The target is bacterial 2-C-methyl-D-erythritol 2,4-cyclodiphosphate synthase.

Target sequence: MDRRDYTKIRVGLGYDVHPFEEGRELFLGGIKIPFDKGLKGHSDGDVLIHAIADALLGASALPDIGYFFPVDDKSIEGIPSTIILEKVRDLLKEKGVNIINIDCTIIAEEPKIMPFRDKIIKNLSSILRIPEDCLSVKATTNEKLGFIGKKEGIAVFAVALVSY

Starting minibinder sequence: GKKPKTVEEAEEDVARAAREFERAAQELMEAADNSPDDDDPEIYRKAKELQASAMELALAYHELMKYKPVSFSISFEYEKKN

Predicted structure:
Amino acid sequence: MDRRDYTKIRVGLGYDVHPFEEGRELFLGGIKIPFDKGLKGHSDGDVLIHAIADALLGASALPDIGYFFPVDDKSIEGIPSTIILEKVRDLLKEKGVNIINIDCTIIAEEPKIMPFRDKIIKNLSSILRIPEDCLSVKATTNEKLGFIGKKEGIAVFAVALVSY
Amino acid sequence: GKKPKTVEEAEEDVARAAREFERAAQELMEAADNSPDDDDPEIYRKAKELQASAMELALAYHELMKYKPVSFSISFEYEKKN
């Protein structure tokens, strides 16, 4: 919890994109979002958690999410992505990494994300055990261009700032 | 809507954002190197500026991706010596 030791500072980027899939529930930041489909993926497809996890892992010089949760591992098929984020939290704690701030931009044409922003931040704060004011979640559209702009999926950028 | 950006304009935006990221990184390293304390609030402020510039660079790359395939990664590490 002490983020005042800045002898080692790192920044990491996470990017994730998932197409929509019929018959799945939509989860973002561990929060179920009302919508008529969800995101395709090995886990529950929570693209926001996946981007955050990769940003934190990258900032910590740890392997990416696929190393810890291989796509060919059937035992974790469909698991909640919150489990993935808990593992990442524990890896950072083991390495002595302090999370200073996480900034996220969700790129989606639909559904509207901002009504759920506060619930998402509260849930992520609880999982990562960091203050809510150390998390930023923003949303934008892709101006109807490309895969995202055709309402075929959701993309997320996350930037993690950490220290040790 | 808006008039689309040309690929050349998107490439220049990436270059501009990259220069700003590099400037923010240099300012952070200078603040950290010149500070007598590891908990100096100026280091924190510069680290937040670097983080913001990293997001702007990522978004500039995302805009460029609308026009051409690109692959990129953004990272930074600094360790204060002494």

All structures here were predicted, and every verdict on binding was computed from them rather than measured.

## Trial 1: Loop positions 72 and 74

The change was F72->L + I74->V, and the binder's predicted hold on the target became far looser. In the starting design, both of these loop residues rested against target L13, and F72 also reached target F157. The substitutions kept the patch hydrophobic but made it smaller, which may have left those target side chains poorly covered. The variant could not be placed reliably on the target, so its own contacts are unknown.

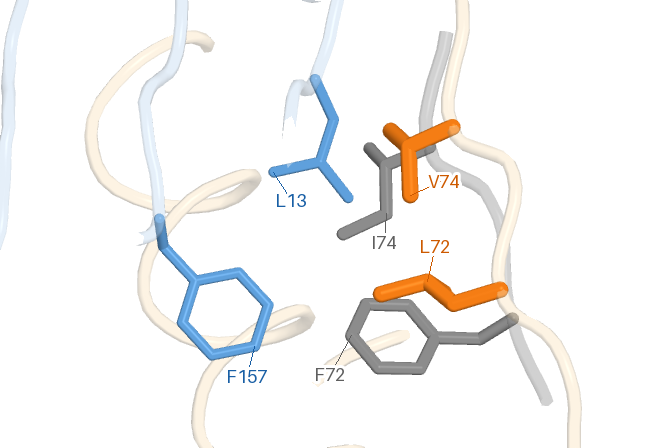
F72->L + I74->V beside target L13 and F157, with old side chains in gray, new ones in orange and target residues in blue. In every panel, a dashed line is a polar contact in that particular model; the description keeps to bonds found in a majority of the models.

## Trial 2: Positions 39 and 55

D39->H + M55->W was likely a major setback. Binder D39, in a loop, had only grazed target R4 and Y6, whereas M55, in the second helix, lay across target strand residues D103, C104, T105, F157 and V159. No dependable model of the new complex emerged. A flexible methionine can mold itself to such a surface in ways a rigid tryptophan cannot, though the histidine may also have contributed.

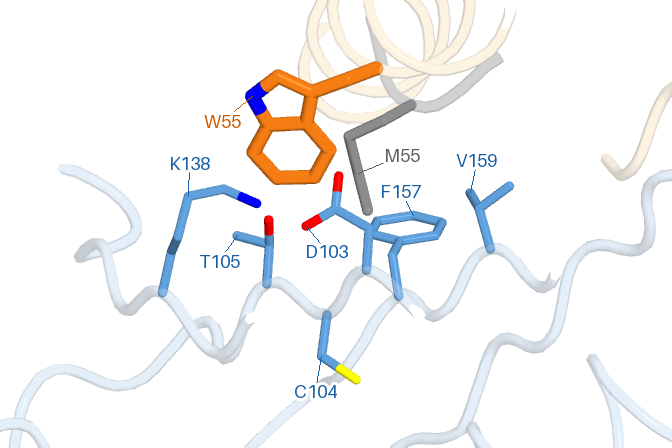
M55->W laid onto the earlier design's pose, near target D103, T105, K138, F157 and V159.

## Trial 3: Tyrosine at 51

The Q51->Y variant was predicted to be a far worse binder than the running best. From the second helix, Q51 had hydrogen-bonded to target N101 and to the backbone of N101 and V159, while touching D103 and L161. The variant's placement was uncertain, but a reasonable inference is that an aromatic ring was too bulky so close to the target's strands.

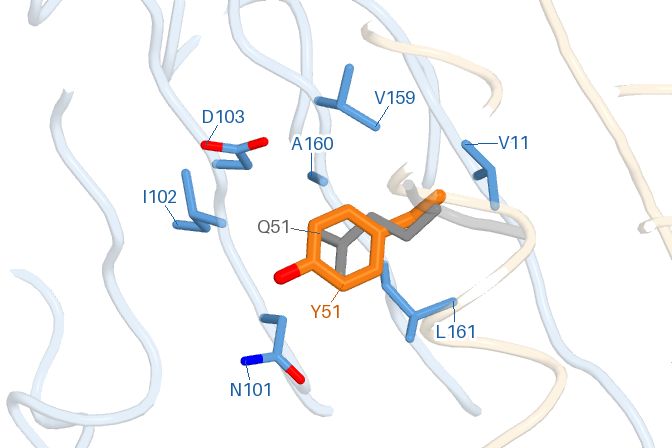
Q51->Y with target residues including N101, D103, V159 and L161.

## Trial 4: Positions 38 and 58

D38->N + A58->Y in the binder sharply weakened predicted binding. Loop residue D38 had shared a backbone hydrogen bond with target Y6 while sitting near the like charge of target D5. A58, in the second helix, had tucked against target F157. Asparagine should ease the charge repulsion, so suspicion falls on the much larger tyrosine, but there was no trustworthy pose to check this against.

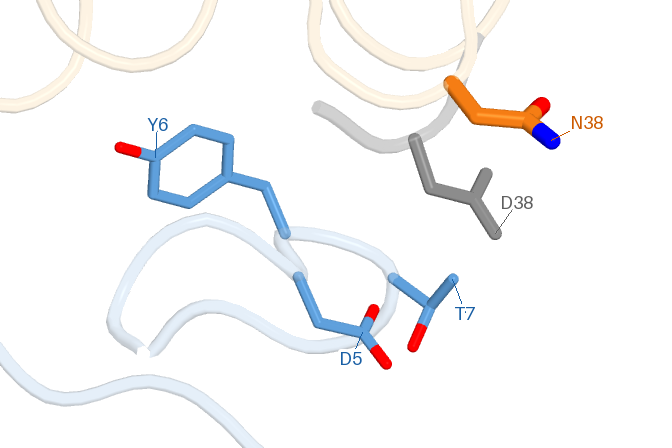
D38->N laid onto the earlier design's pose, beside target D5, Y6 and T7.

## Trial 5: Methionine at 58

After A58->M, the modelled interface was plausibly less stable. This time position 58 changed alone, and even a flexible hydrophobic side chain fared worse than alanine. The new contacts could not be resolved, but the result suggests that the space beside target F157 suited little more than a methyl group.

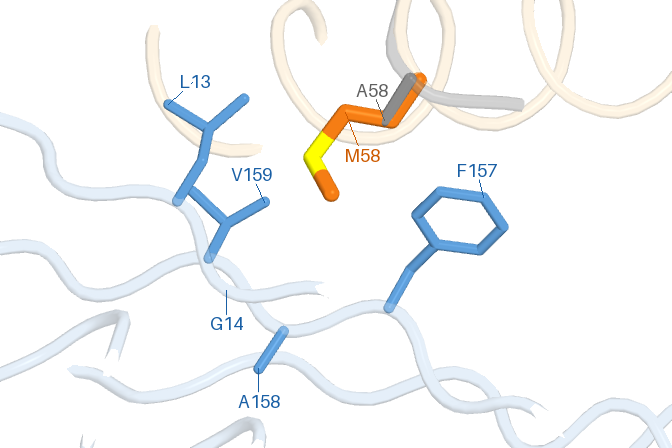
A58->M with target L13, G14, F157, A158 and V159.

## Trial 6: Positions 50 and 72

With L50->K + F72->V, the binder's computed grip loosened greatly. L50, in the second helix, had leaned on target V11, and F72 had covered target L13 and F157. The prediction settled on no clear binding arrangement. Putting a charge against a valine and stripping an aromatic ring from a hydrophobic patch could each have been costly, and this pairing cannot separate them.

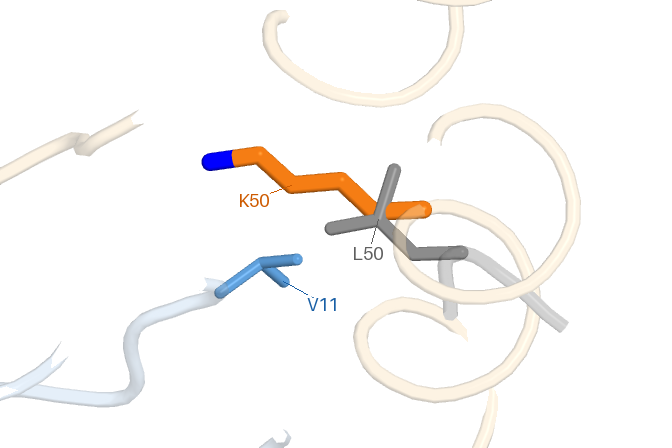
L50->K next to target V11.

## Trial 7: Aromatics at 51 and 58

Q51->W + A58->F was, by prediction, a large step backward. It put big rings where glutamine had met target N101 and V159 and where alanine had met target F157. No reliable complex was obtained, but crowding would fit the earlier single substitutions at both positions. The starting design was still the running best.

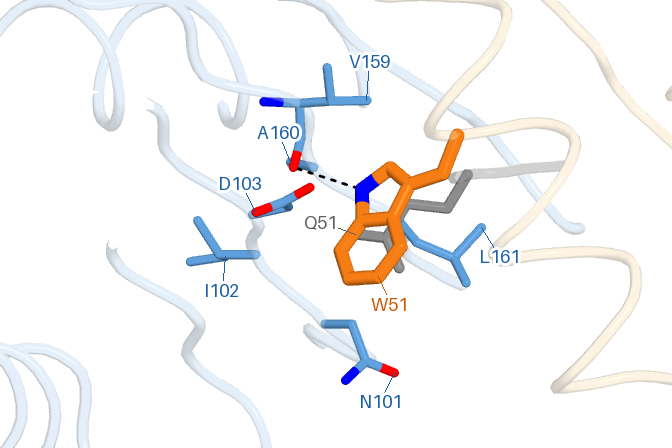
Q51->W with target residues including N101, D103, V159 and L161.

## Trial 8: Serine at 38

The D38->S variant came out as a better predicted binder than the running best. Serine preserved the loop's backbone hydrogen bond with target Y6, and where aspartate had brought a negative charge close to target D5, it formed a hydrogen bond to that residue. Trading a repulsion for an attraction probably explains the gain. D38->S was carried forward.

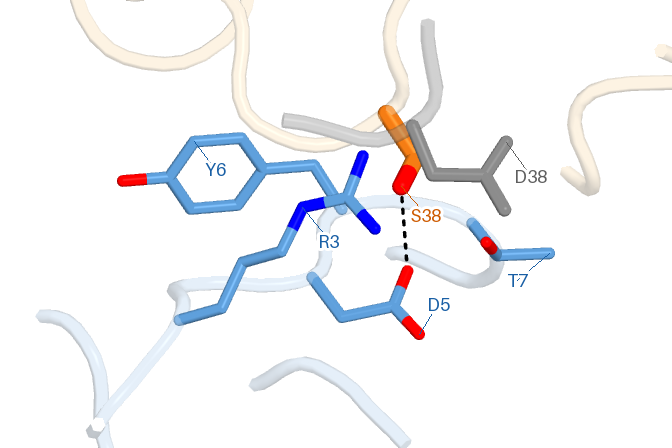
D38->S beside target R3, D5, Y6 and T7.

## Trial 9: Positions 28 and 47

L28->Y + A47->M strengthened modelled binding to the target. In the first helix, Y28 kept leucine's contact with target I9 and added a hydrogen bond to the backbone of target Y6. In the second, M47 retained alanine's contact with target L161 and extended to Y6, I9 and I100.

Elsewhere, binder A32 now touched target T7, S38 settled against target D5, and E77 met target Y164. Either substitution could have helped, tyrosine through its hydroxyl or methionine through its longer reach. Both entered the running best.

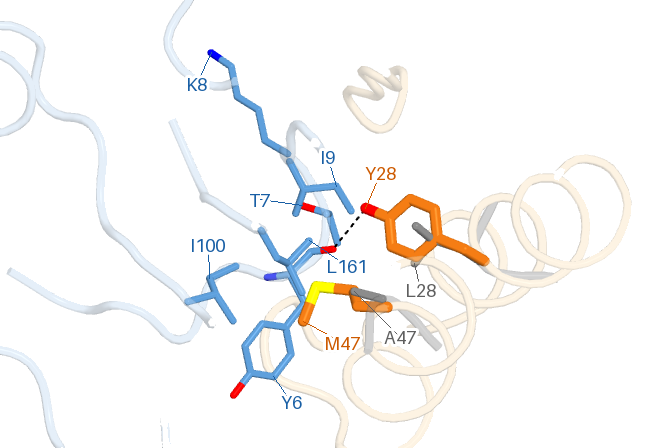
L28->Y + A47->M with target residues including Y6, I9, I100 and L161.

## Trial 10: Positions 25 and 47

The next change was A25->G + M47->A, and the predicted hold grew tighter. Position 25, in the first helix, had no consistent contact with the target before or after. Returning 47 to alanine gave up the contacts with target Y6, I9 and I100, leaving L161, and binder Q51 lost touch with target D103.

The contacts do not explain this gain, although it showed that M47 was dispensable in this setting. The running best now carried A25->G + L28->Y + D38->S.

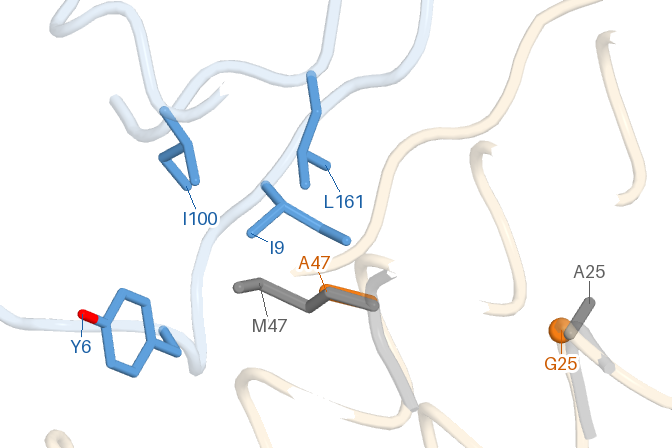
A25->G + M47->A with target Y6, I9, I100 and L161.

## Trial 11: Positions 48 and 79

K48->E + E79->W was likely a severe setback. In the second helix, K48 had rested on target N101, which E48 hardly reached. On the binder's strand, E79 had by now formed a salt bridge with target K8. Tryptophan gave that up and spread over target M1, R3, Y6 and K8, while binder E77 lost its hydrogen bond and packing with target Y164.

Touching more of the target's N-terminal end evidently did not make up for the rest, though no single loss can be assigned the blame.

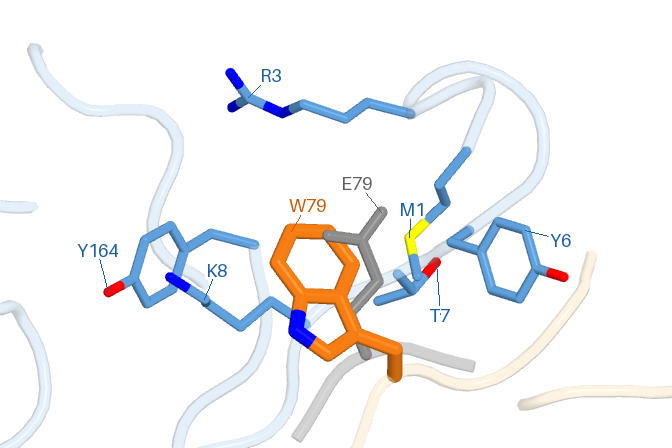
E79->W with target residues including M1, R3, Y6, K8 and Y164.

## Trial 12: Histidine at 51

The Q51->H variant was computed to be a worse binder than the running best. Histidine kept a hydrogen bond to target N101 and added contacts with I102, D103 and A160, but lost glutamine's bonds to the backbone of N101 and V159. Binder A54 also came away from target V159, and K66 lost its bond to the backbone of target N142. These more distant losses suggest that the ring disturbed how the helix sat on the target.

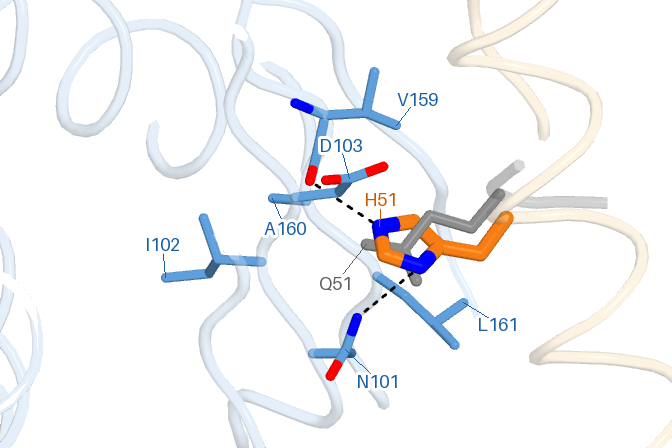
Q51->H with target N101, I102, D103, V159, A160 and L161.

## Trial 13: Positions 44 and 66

Following Y44->E + K66->I, the predicted interface was about as stable as before. Near the start of the second helix, E44 stayed against target Y6 and gained a hydrogen bond to it, but lost tyrosine's contact with I100. At the other end, I66 still touched target L145 but could not make lysine's bond to the N142 backbone. The effects may have cancelled, or each may have been small. Neither substitution was kept.

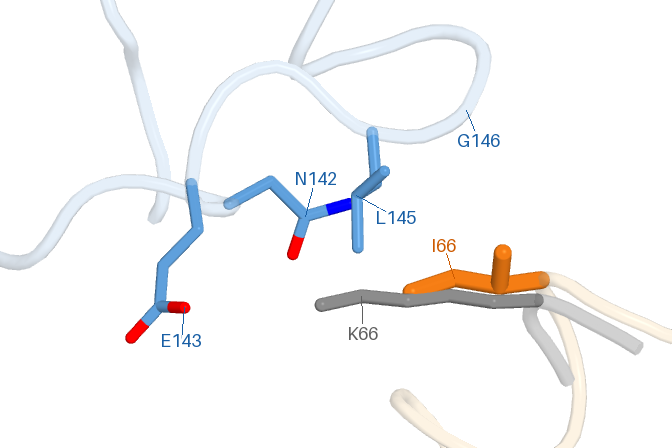
K66->I near target N142, E143, L145 and G146.

## Trial 14: Positions 32 and 58

A32->N + A58->F greatly weakened computed binding. Locally, both residues gained contacts. N32, in the first helix, stayed against target T7 and added a hydrogen bond to its backbone, while F58 reached beyond target F157 to L13, G14 and Y15. Binder L59 also picked up target F157, and K66 gained a hydrogen bond to target N142.

However, binder A47, L50 and A54 lost their respective contacts with target L161, V11 and V159. The phenylalanine may have acted as a wedge, lifting that stretch of helix off the hydrophobic surface. This fits the other enlargements at 58, although N32 cannot be ruled out.

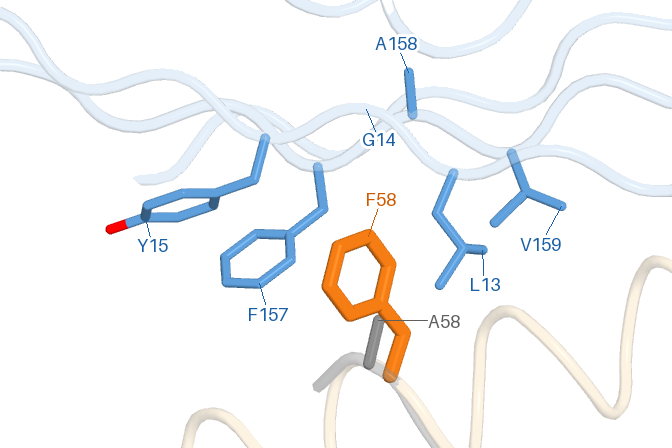
A58->F with target residues including L13, G14, Y15 and F157.

## Trial 15: Isoleucine at 80

The change K80->I loosened the binder's expected hold on the target. Sitting just past the binder's strand, both lysine and isoleucine touched target T7 and shared a backbone hydrogen bond with it. The unchanged contacts leave the loss unexplained, and lysine stayed.

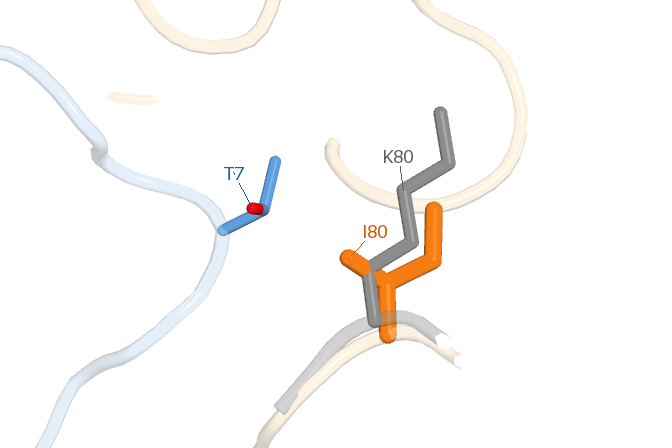
K80->I next to target T7.

## Trial 16: Positions 51 and 79

Q51->A + E79->R was predicted to be a wash. Alanine gave up glutamine's hydrogen bonds and touched only target L161. Arginine replaced the salt bridge to target K8 with a close approach of like charges, while still lying against K8 and also reaching Y164.

Compensation between the substitutions is possible, but neither Q51's hydrogen bonds nor E79's salt bridge appeared indispensable. That makes bulk the likelier problem with the rings at 51, and suggests that trial 11 involved more than a broken salt bridge. The pair was not carried forward.

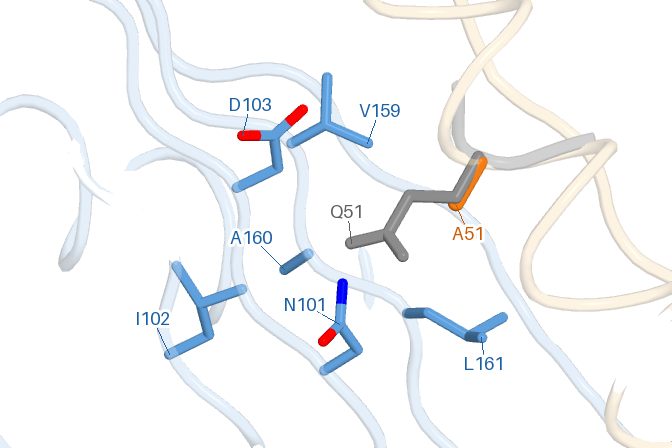
Q51->A with target residues including N101, D103, V159 and L161.

## The final design

The best design overall came from trial 10. It differed from the start by A25->G + L28->Y + D38->S, had a confidently modelled interface and was predicted to bind far better.

Final sequence: GKKPKTVEEAEEDVARAAREFERAGQEYMEAADNSPDSDDPEIYRKAKELQASAMELALAYHELMKYKPVSFSISFEYEKKN

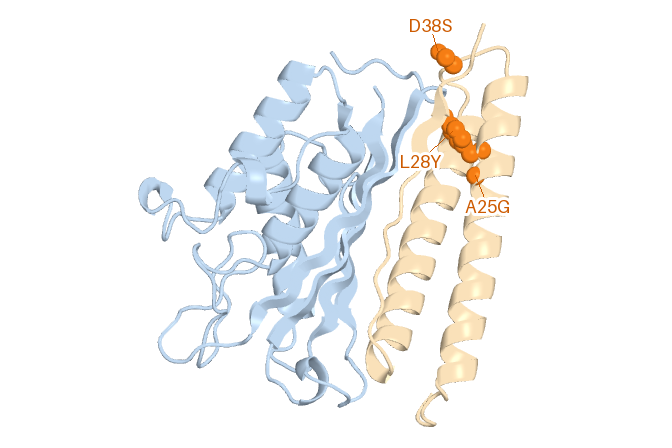
The whole final complex, with the target in pale blue, the binder in pale orange and the side chains that differ from the start as orange spheres.

## What this target wants

The predictions favor a helix lying close against the target's strands. Binder A47, L50, A54, M55 and A58 covered the hydrophobic surface formed by target V11, F157, V159 and L161, with F72 and I74 alongside at target L13. The clearest preference was for alanine at 58, where every variant with a larger residue lost ground. At 51, glutamine was preferred to every ring tried, and alanine was tolerated in one pairing. The evidence for a flexible M55, an uncharged L50 and full-sized F72 and I74 is less direct, since it came from paired substitutions.

Along the edge, binder F76, Y78 and K80 made backbone hydrogen bonds with target V11, I9 and T7, and E77 formed a salt bridge with target R10. The predictions favor lysine over isoleucine at 80. Near the target's N-terminal loop, they favor a small, neutral hydrogen-bonding residue at 38, and they are consistent with a useful tyrosine at 28, although neither Y28 nor G25 was tested alone.

By these predictions, the things to avoid are a negative charge beside target D5, a thinner hydrophobic cover over target L13 and F157, and bulky side chains at binder positions 51 and 58, even when they add contacts of their own.